Nanobody design against a phage head-tail adapter protein

The target is a phage head-tail adapter protein from Bacillota, or possibly one domain of it. Its sequence is: MRYTDRVKLHKTLGRGYNPETGKNEVIVDEGVLLPCNASPVTLEKTAAVFGSLNKKVATVRLQRPYKDYADKAVIEGQKYNVLRHIPYKSESVFYLEGVSEWS

The binder is a nanobody (VHH) that starts as: QVQLQESGGGLVQPGSSLRLSCAASGFTFDKYYMHWVRQAPGKGPEWVSIIGTTNNAKNYATSVKGRFSISRDNPSKTLYLQMNSLRPEDSAVYYCARNRTTDPNAEWNVDDLYRGQGTQVTVSS

Modelled complex:
Amino acid sequence: MRYTDRVKLHKTLGRGYNPETGKNEVIVDEGVLLPCNASPVTLEKTAAVFGSLNKKVATVRLQRPYKDYADKAVIEGQKYNVLRHIPYKSESVFYLEGVSEWS
Amino acid sequence: QVQLQESGGGLVQPGSSLRLSCAASGFTFDKYYMHWVRQAPGKGPEWVSIIGTTNNAKNYATSVKGRFSISRDNPSKTLYLQMNSLRPEDSAVYYCARNRTTDPNAEWNVDDLYRGQGTQVTVSS
């Protein structure tokens, strides 16, 4: 497995005024940029894991366990909500939902 | 009763640094997200920075990013703002501010934050 992708993991700091957009929206911290393997999740696996077929889910695997909280992510400018974080002994797996705006 | 007392402001030349401090009391400091807000004469309040409950979650307004650094010391109940490369447009009263609740997903607005009395920063040659 190759870790040629990059994910930026973020924590939500609430919903506040964003002067760049002139709107109240989800504000996140500066985040942590990490190497990862990112791949889409099939509709069958999405339904099995999340009980819904209406989510566009990606799987992100890190080279190490992520030991902190994260509820938002960005990959190549695309925003994601973190649906699930599964920490294993030697890695972390994130299931991410692609969105146009964080919720 | 919630109290926020800012200090460390002053009159400095462009390019200078200042460190602001905010002493907090009357609430569980380490459970609340904290902010810096500034207000120049004749202008509305401008959000500057937010920090989560620890030093590992921070964000800044684009006008100060790369120059300002927010931090907190939970044992001493103190919030800080390190301001480097100060410019005349940074001149304002700076307020330490707290979220109204401890909910990390709560909506906040610069006008609704619980803020202190402020400390004046003036950047002028």

The site consists mainly of strands, around target residues K11 to N18 and I27 to E30. Numbering is sequential along each chain, with no antibody scheme, and residues belong to the binder unless marked as the target's. All structures and binding effects here are computed, and none has been measured.

At the start, CDR3 pairs with the target main chain: P104 forms a backbone hydrogen bond with target G14, and A106 and W108 do so with target R15. W108 also bonds to the backbone of target L13 and lies against target G14, R15, G16 and I27, while E107 rests on target R15. Y33 of CDR1 and I50 of CDR2 meet target L13, and residues 57 to 60 run alongside target V28 to E30. Each candidate is made from the incumbent, the best design so far.

1. K58Y is predicted to destabilize the complex. This CDR2 position keeps its backbone bond with target E30 and now packs against it too, and framework T62 gains a hydrogen bond to target E20. However, W108 loses its bond to target L13 and its contact with target I27, which may outweigh those gains.

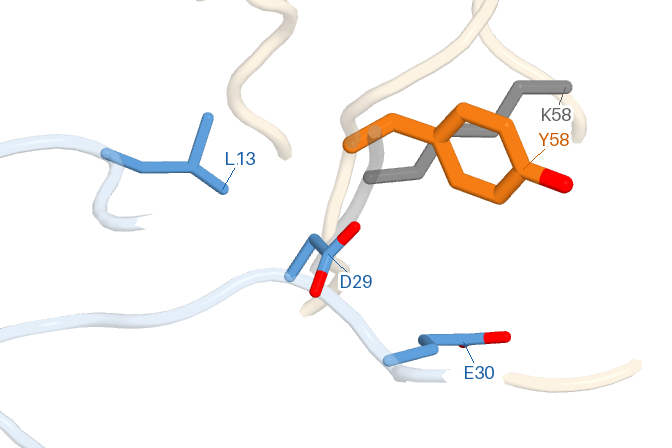
K58Y near target L13, D29 and E30, with the old side chain gray, the new one orange and target residues blue. Here and below, any dashes link polar atoms that lie close in one sampled model; the text goes by what most predictions agree on, which may be fewer bonds.

2. Y33L+A106G increases predicted affinity and becomes the incumbent. Leucine still contacts target L13, a reasonable aliphatic pairing, and glycine keeps the backbone bond with target R15. In CDR2, the N56 backbone now bonds to target K11 and A57 packs against that lysine, although W108 stops packing against target R15. Neither edit can be credited alone.

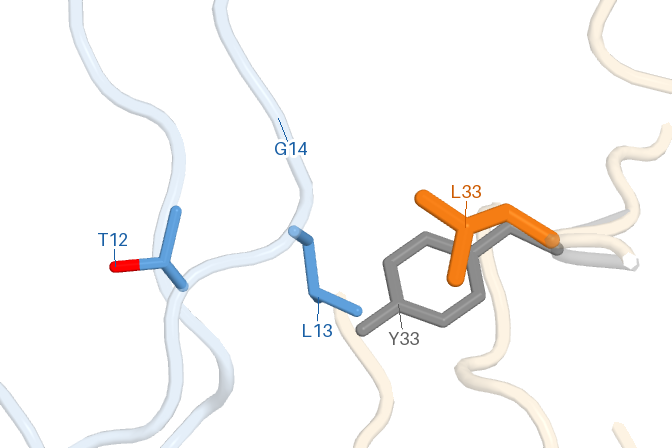
Y33L beside target T12, L13 and G14.

3. D103R+G106P is far less likely to bind, by the model, which cannot place it reliably. D103 has no stable target contact, but G106 pairs with the backbone of target R15. Proline lacks an amide hydrogen and restricts the main chain, so it may disrupt that pairing, though the charge reversal could also matter.

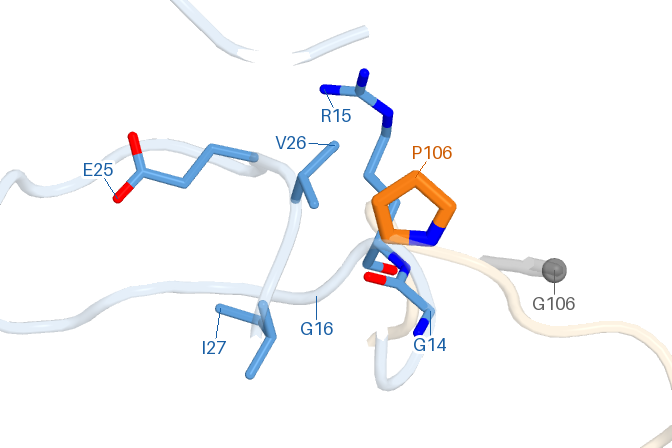
G106P overlaid on the earlier design's pose, near target G14, R15, G16 and I27.

4. With P104Y+E107D, predicted affinity decreases sharply, and no dependable binding mode emerges. Proline may shape CDR3 for its bond with target G14, and the shorter aspartate may fail to lie along target R15 as glutamate does.

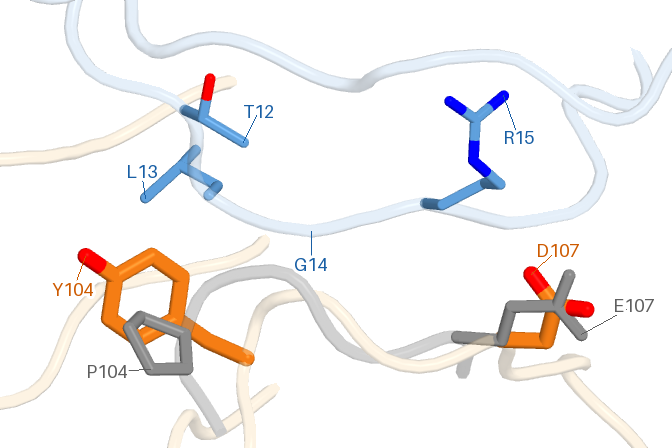
P104Y+E107D with target T12 to R15.

5. N59Y+W108V is predicted to destabilize the complex greatly, leaving its geometry uncertain. The edits replace both the asparagine that bonds to the backbone of target V28 and the indole that covers target G14, G16 and I27, so either could be responsible.

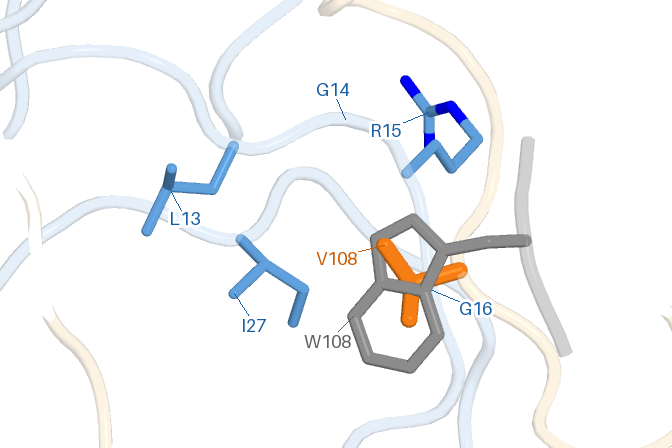
W108V laid onto the earlier design's pose, with target L13 to G16 and I27.

6. G52L+A57K is far inferior by the score and has no convincing placement. In the incumbent's CDR2, G52 only grazes target L13, while A57 sits against target K11 and D29. Both replacements add bulk where room may be scarce, and the new lysine could be repelled by target K11.

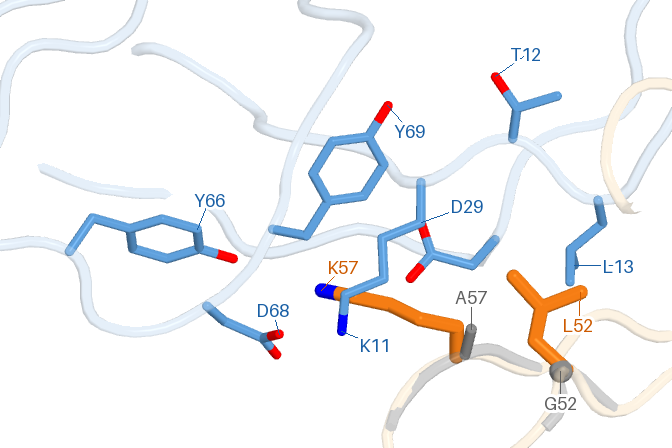
G52L+A57K on the earlier design's pose, near target K11, L13, D29 and D68.

7. For P104Y+W108S, predicted affinity falls steeply and the pose is unresolved. Both positions bond to the target strand in the incumbent. A small, polar serine is unlikely to replace the broad tryptophan surface, but its effect cannot be separated from losing the proline.

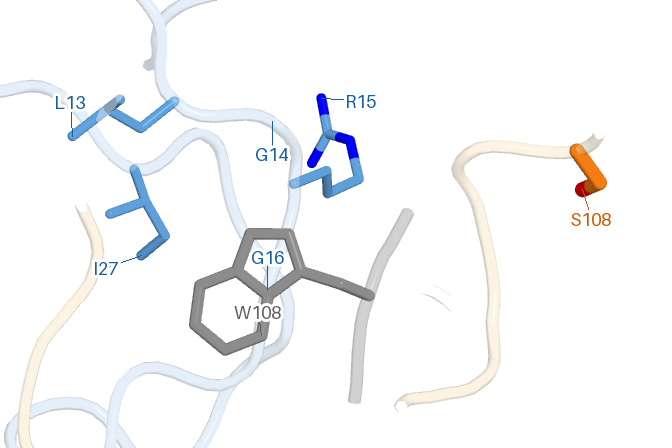
W108S superimposed on the earlier design's pose, beside target L13 to G16 and I27.

8. K58N makes binding much less likely, by the model. The backbone bond with target E30 persists and no other contact changes, so the contacts do not explain the drop. A longer-range attraction between lysine and target D29 and E30 is one possibility, which would also fit K58Y.

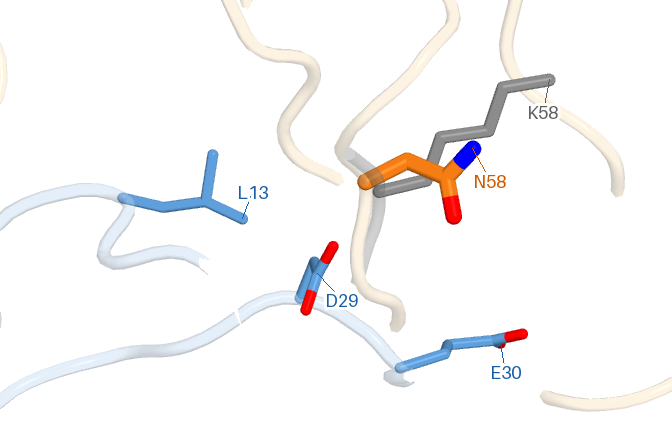
K58N alongside target L13, D29 and E30.

9. I50M is predicted to destabilize the complex severely, with no trustworthy pose. Isoleucine packs against target L13 in the incumbent. Since methionine is also hydrophobic, the compact, branched shape is probably what counts, either at the interface or within the nanobody.

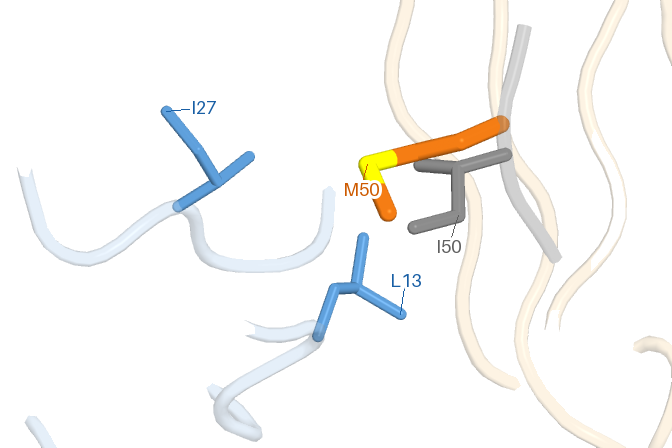
I50M with target L13 and I27.

10. G52S+N56E lowers predicted affinity by a wide margin. Serine, like glycine, only brushes target L13. E56 trades the backbone bond to target K11 for a salt bridge, but approaches the like charge of target D68, which may cancel the benefit. E107 also shifts from target R15 to a hydrogen bond with target N24. The serine's share is unknown.

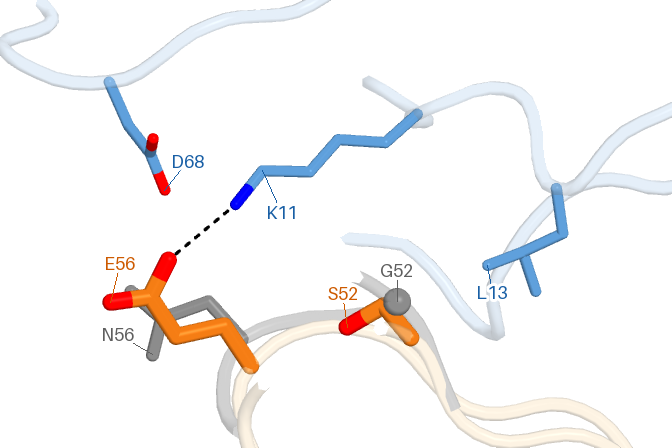
G52S+N56E near target K11, L13 and D68.

11. L33A is inferior by the score. Alanine no longer keeps contact with target L13, and nothing else changes, suggesting that this CDR1 position needs enough hydrophobic reach to meet that leucine.

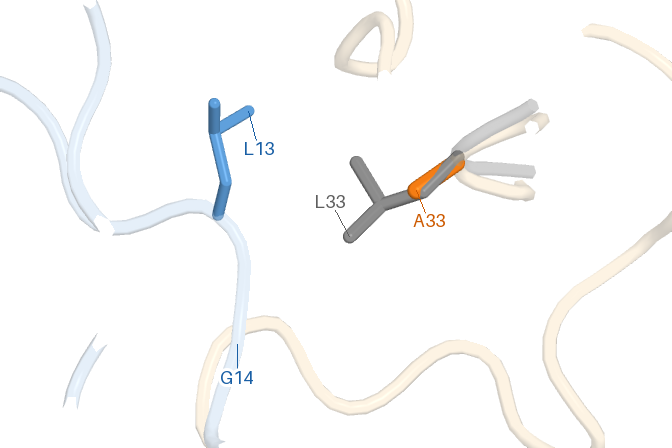
L33A with target L13 and G14.

12. By the model, N59M+G106E is far less likely to bind, and its orientation is uncertain. Methionine cannot reproduce the side-chain hydrogen bond to the backbone of target V28. Glutamate adds bulk and charge where CDR3 pairs with target R15, so both edits may contribute.

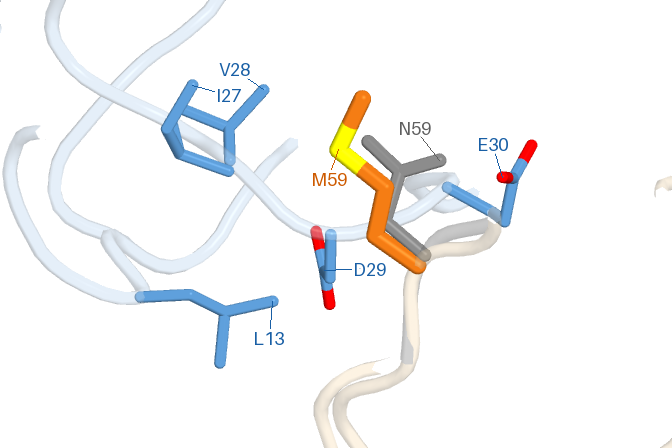
N59M beside target L13 and I27 to E30.

13. G106D decreases predicted affinity. Despite their opposite charges, aspartate scarcely meets target R15, and the backbone bond there disappears. P104 loses its bond with target G14, and W108 loses its bond to target L13 and its packing on target G14. New contacts from A57, N59 and E107 to target L13, D29 and N24, respectively, apparently cannot make up for the loosened pairing.

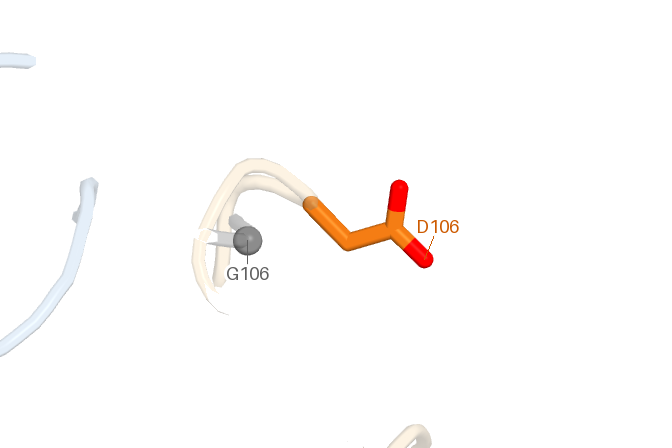
G106D, with no target residue near enough to be drawn.

14. W108V alone is predicted to destabilize the complex strongly, and the model finds no reliable arrangement. This isolates the tryptophan. Target G14 and G16 have no side chains and plausibly offer a flat surface for the indole, whereas valine has neither that breadth nor a side-chain hydrogen bond donor.

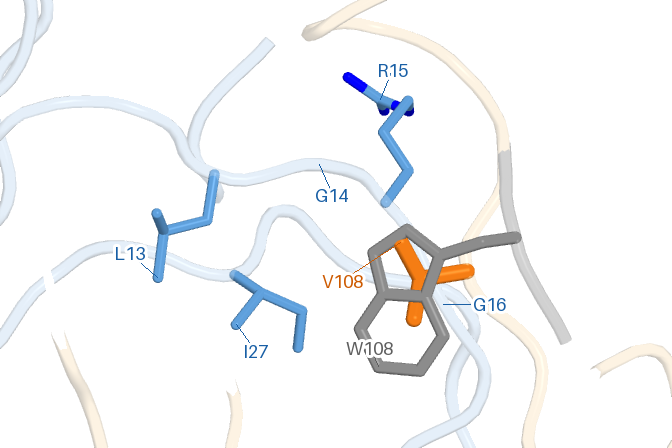
W108V with target L13 to G16 and I27.

15. L33Y+T53S comes out inferior by the score. The restored tyrosine still meets target L13, and neither residue at CDR2 position 53 makes lasting contact. E107 gains a bond to target N24, but N56 loses its bond to target K11. That bond is also absent from the starting design, hinting that L33 favors it, though T53S clouds the comparison.

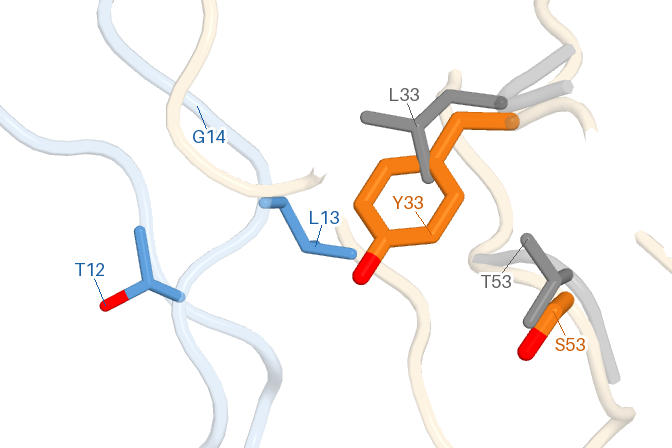
L33Y+T53S with target T12, L13 and G14.

16. N59R is predicted to stabilize the complex and joins Y33L+A106G in the incumbent. Arginine keeps the hydrogen bond to the backbone of target V28 and adds packing against target I27, as suits a long chain tipped with donors. The framework also engages target E30 further, through a bond from the Y60 backbone and a K65 salt bridge. Together these probably account for the gain.

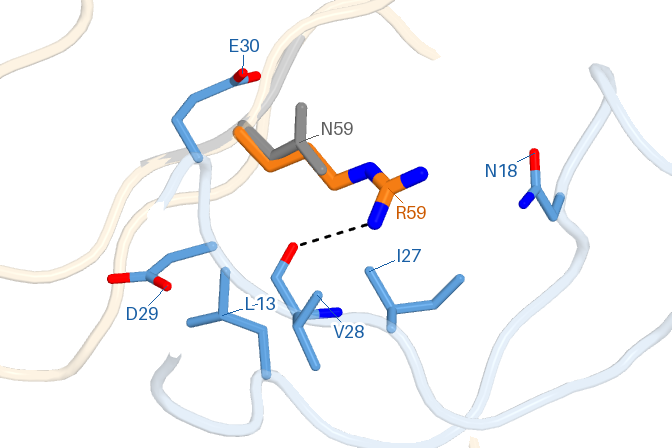
N59R near target N18, I27, V28 and E30.

17. G52L on its own brings a large decrease in predicted affinity, with no well-defined pose. Because glycine hardly contacts target L13, its value may lie in leaving space or allowing the CDR2 conformation. The earlier candidates carrying leucine or serine here agree with that reading.

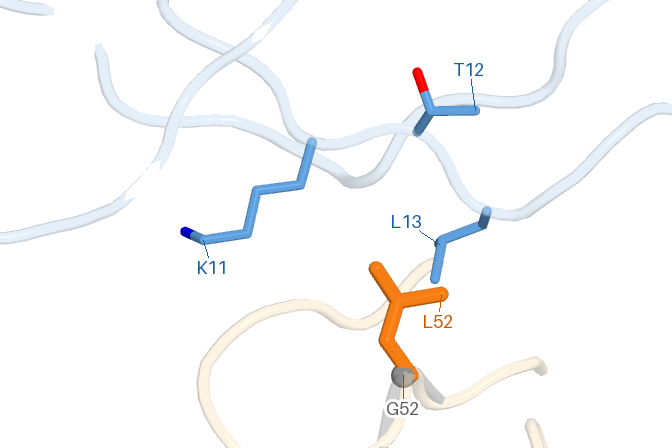
G52L overlaid on the earlier design's pose, beside target K11, T12 and L13.

18. R59Y+N105S is far inferior by the score and cannot be positioned with confidence. N105 in CDR3 only skims target T12, G14 and R15, whereas R59 engages target I27 and V28. A rigid ring may be unable to preserve those contacts, although tyrosine is never tested alone here.

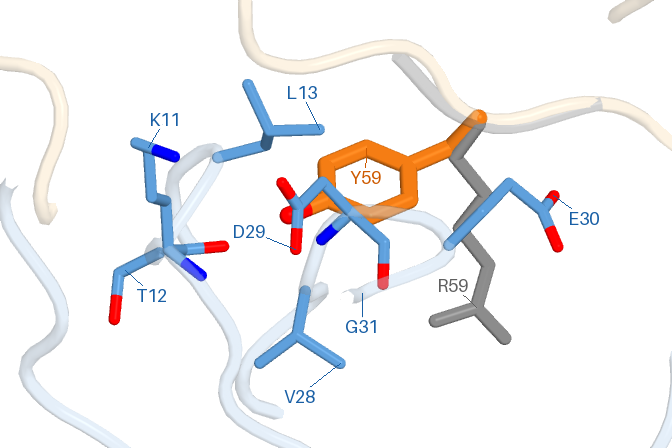
R59Y on the earlier design's pose, near target K11 to L13 and V28 to G31.

The best design is candidate 16, carrying Y33L+N59R+A106G. It is far superior to the start by the score, and its interface is predicted with confidence. Its sequence is: QVQLQESGGGLVQPGSSLRLSCAASGFTFDKYLMHWVRQAPGKGPEWVSIIGTTNNAKRYATSVKGRFSISRDNPSKTLYLQMNSLRPEDSAVYYCARNRTTDPNGEWNVDDLYRGQGTQVTVSS

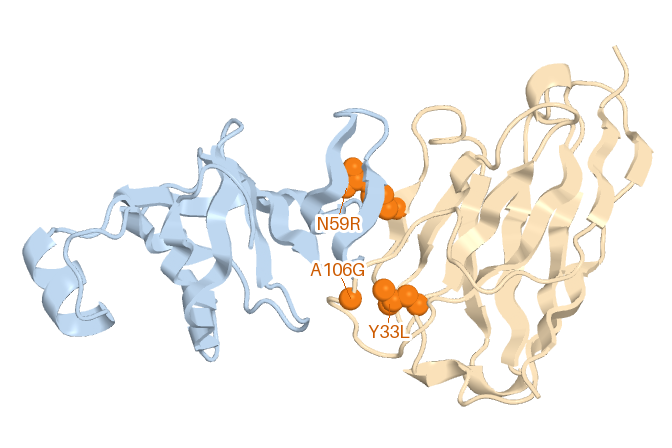
The whole final complex, with the target pale blue, the binder pale orange and the side chains of Y33L+N59R+A106G as orange spheres.

Against this target, the predictions favor a binder that pairs with exposed backbone and covers the neighboring hydrophobic side chains. In CDR3, that means tryptophan at 108 over target G14, G16 and I27, with P104 and a small residue at 106, glycine in the best design, pairing along the strand. Around target L13, they favor leucine at 33, isoleucine at 50 and glycine at 52. Along target I27 to E30, they favor lysine at 58 and the long hydrogen bond donor arginine at 59, supported by Y60 and K65. Neutral N56 bonds to both target K11 and D68 in the final model.

The predictions argue against shrinking 108, trimming 33 to alanine, adding bulk at 52, placing an acid at 106, or making even a mild swap such as I50M. Proline at 106, glutamate at 56, and tyrosine at 59 or 104 also look unfavorable, though that evidence comes only from paired edits.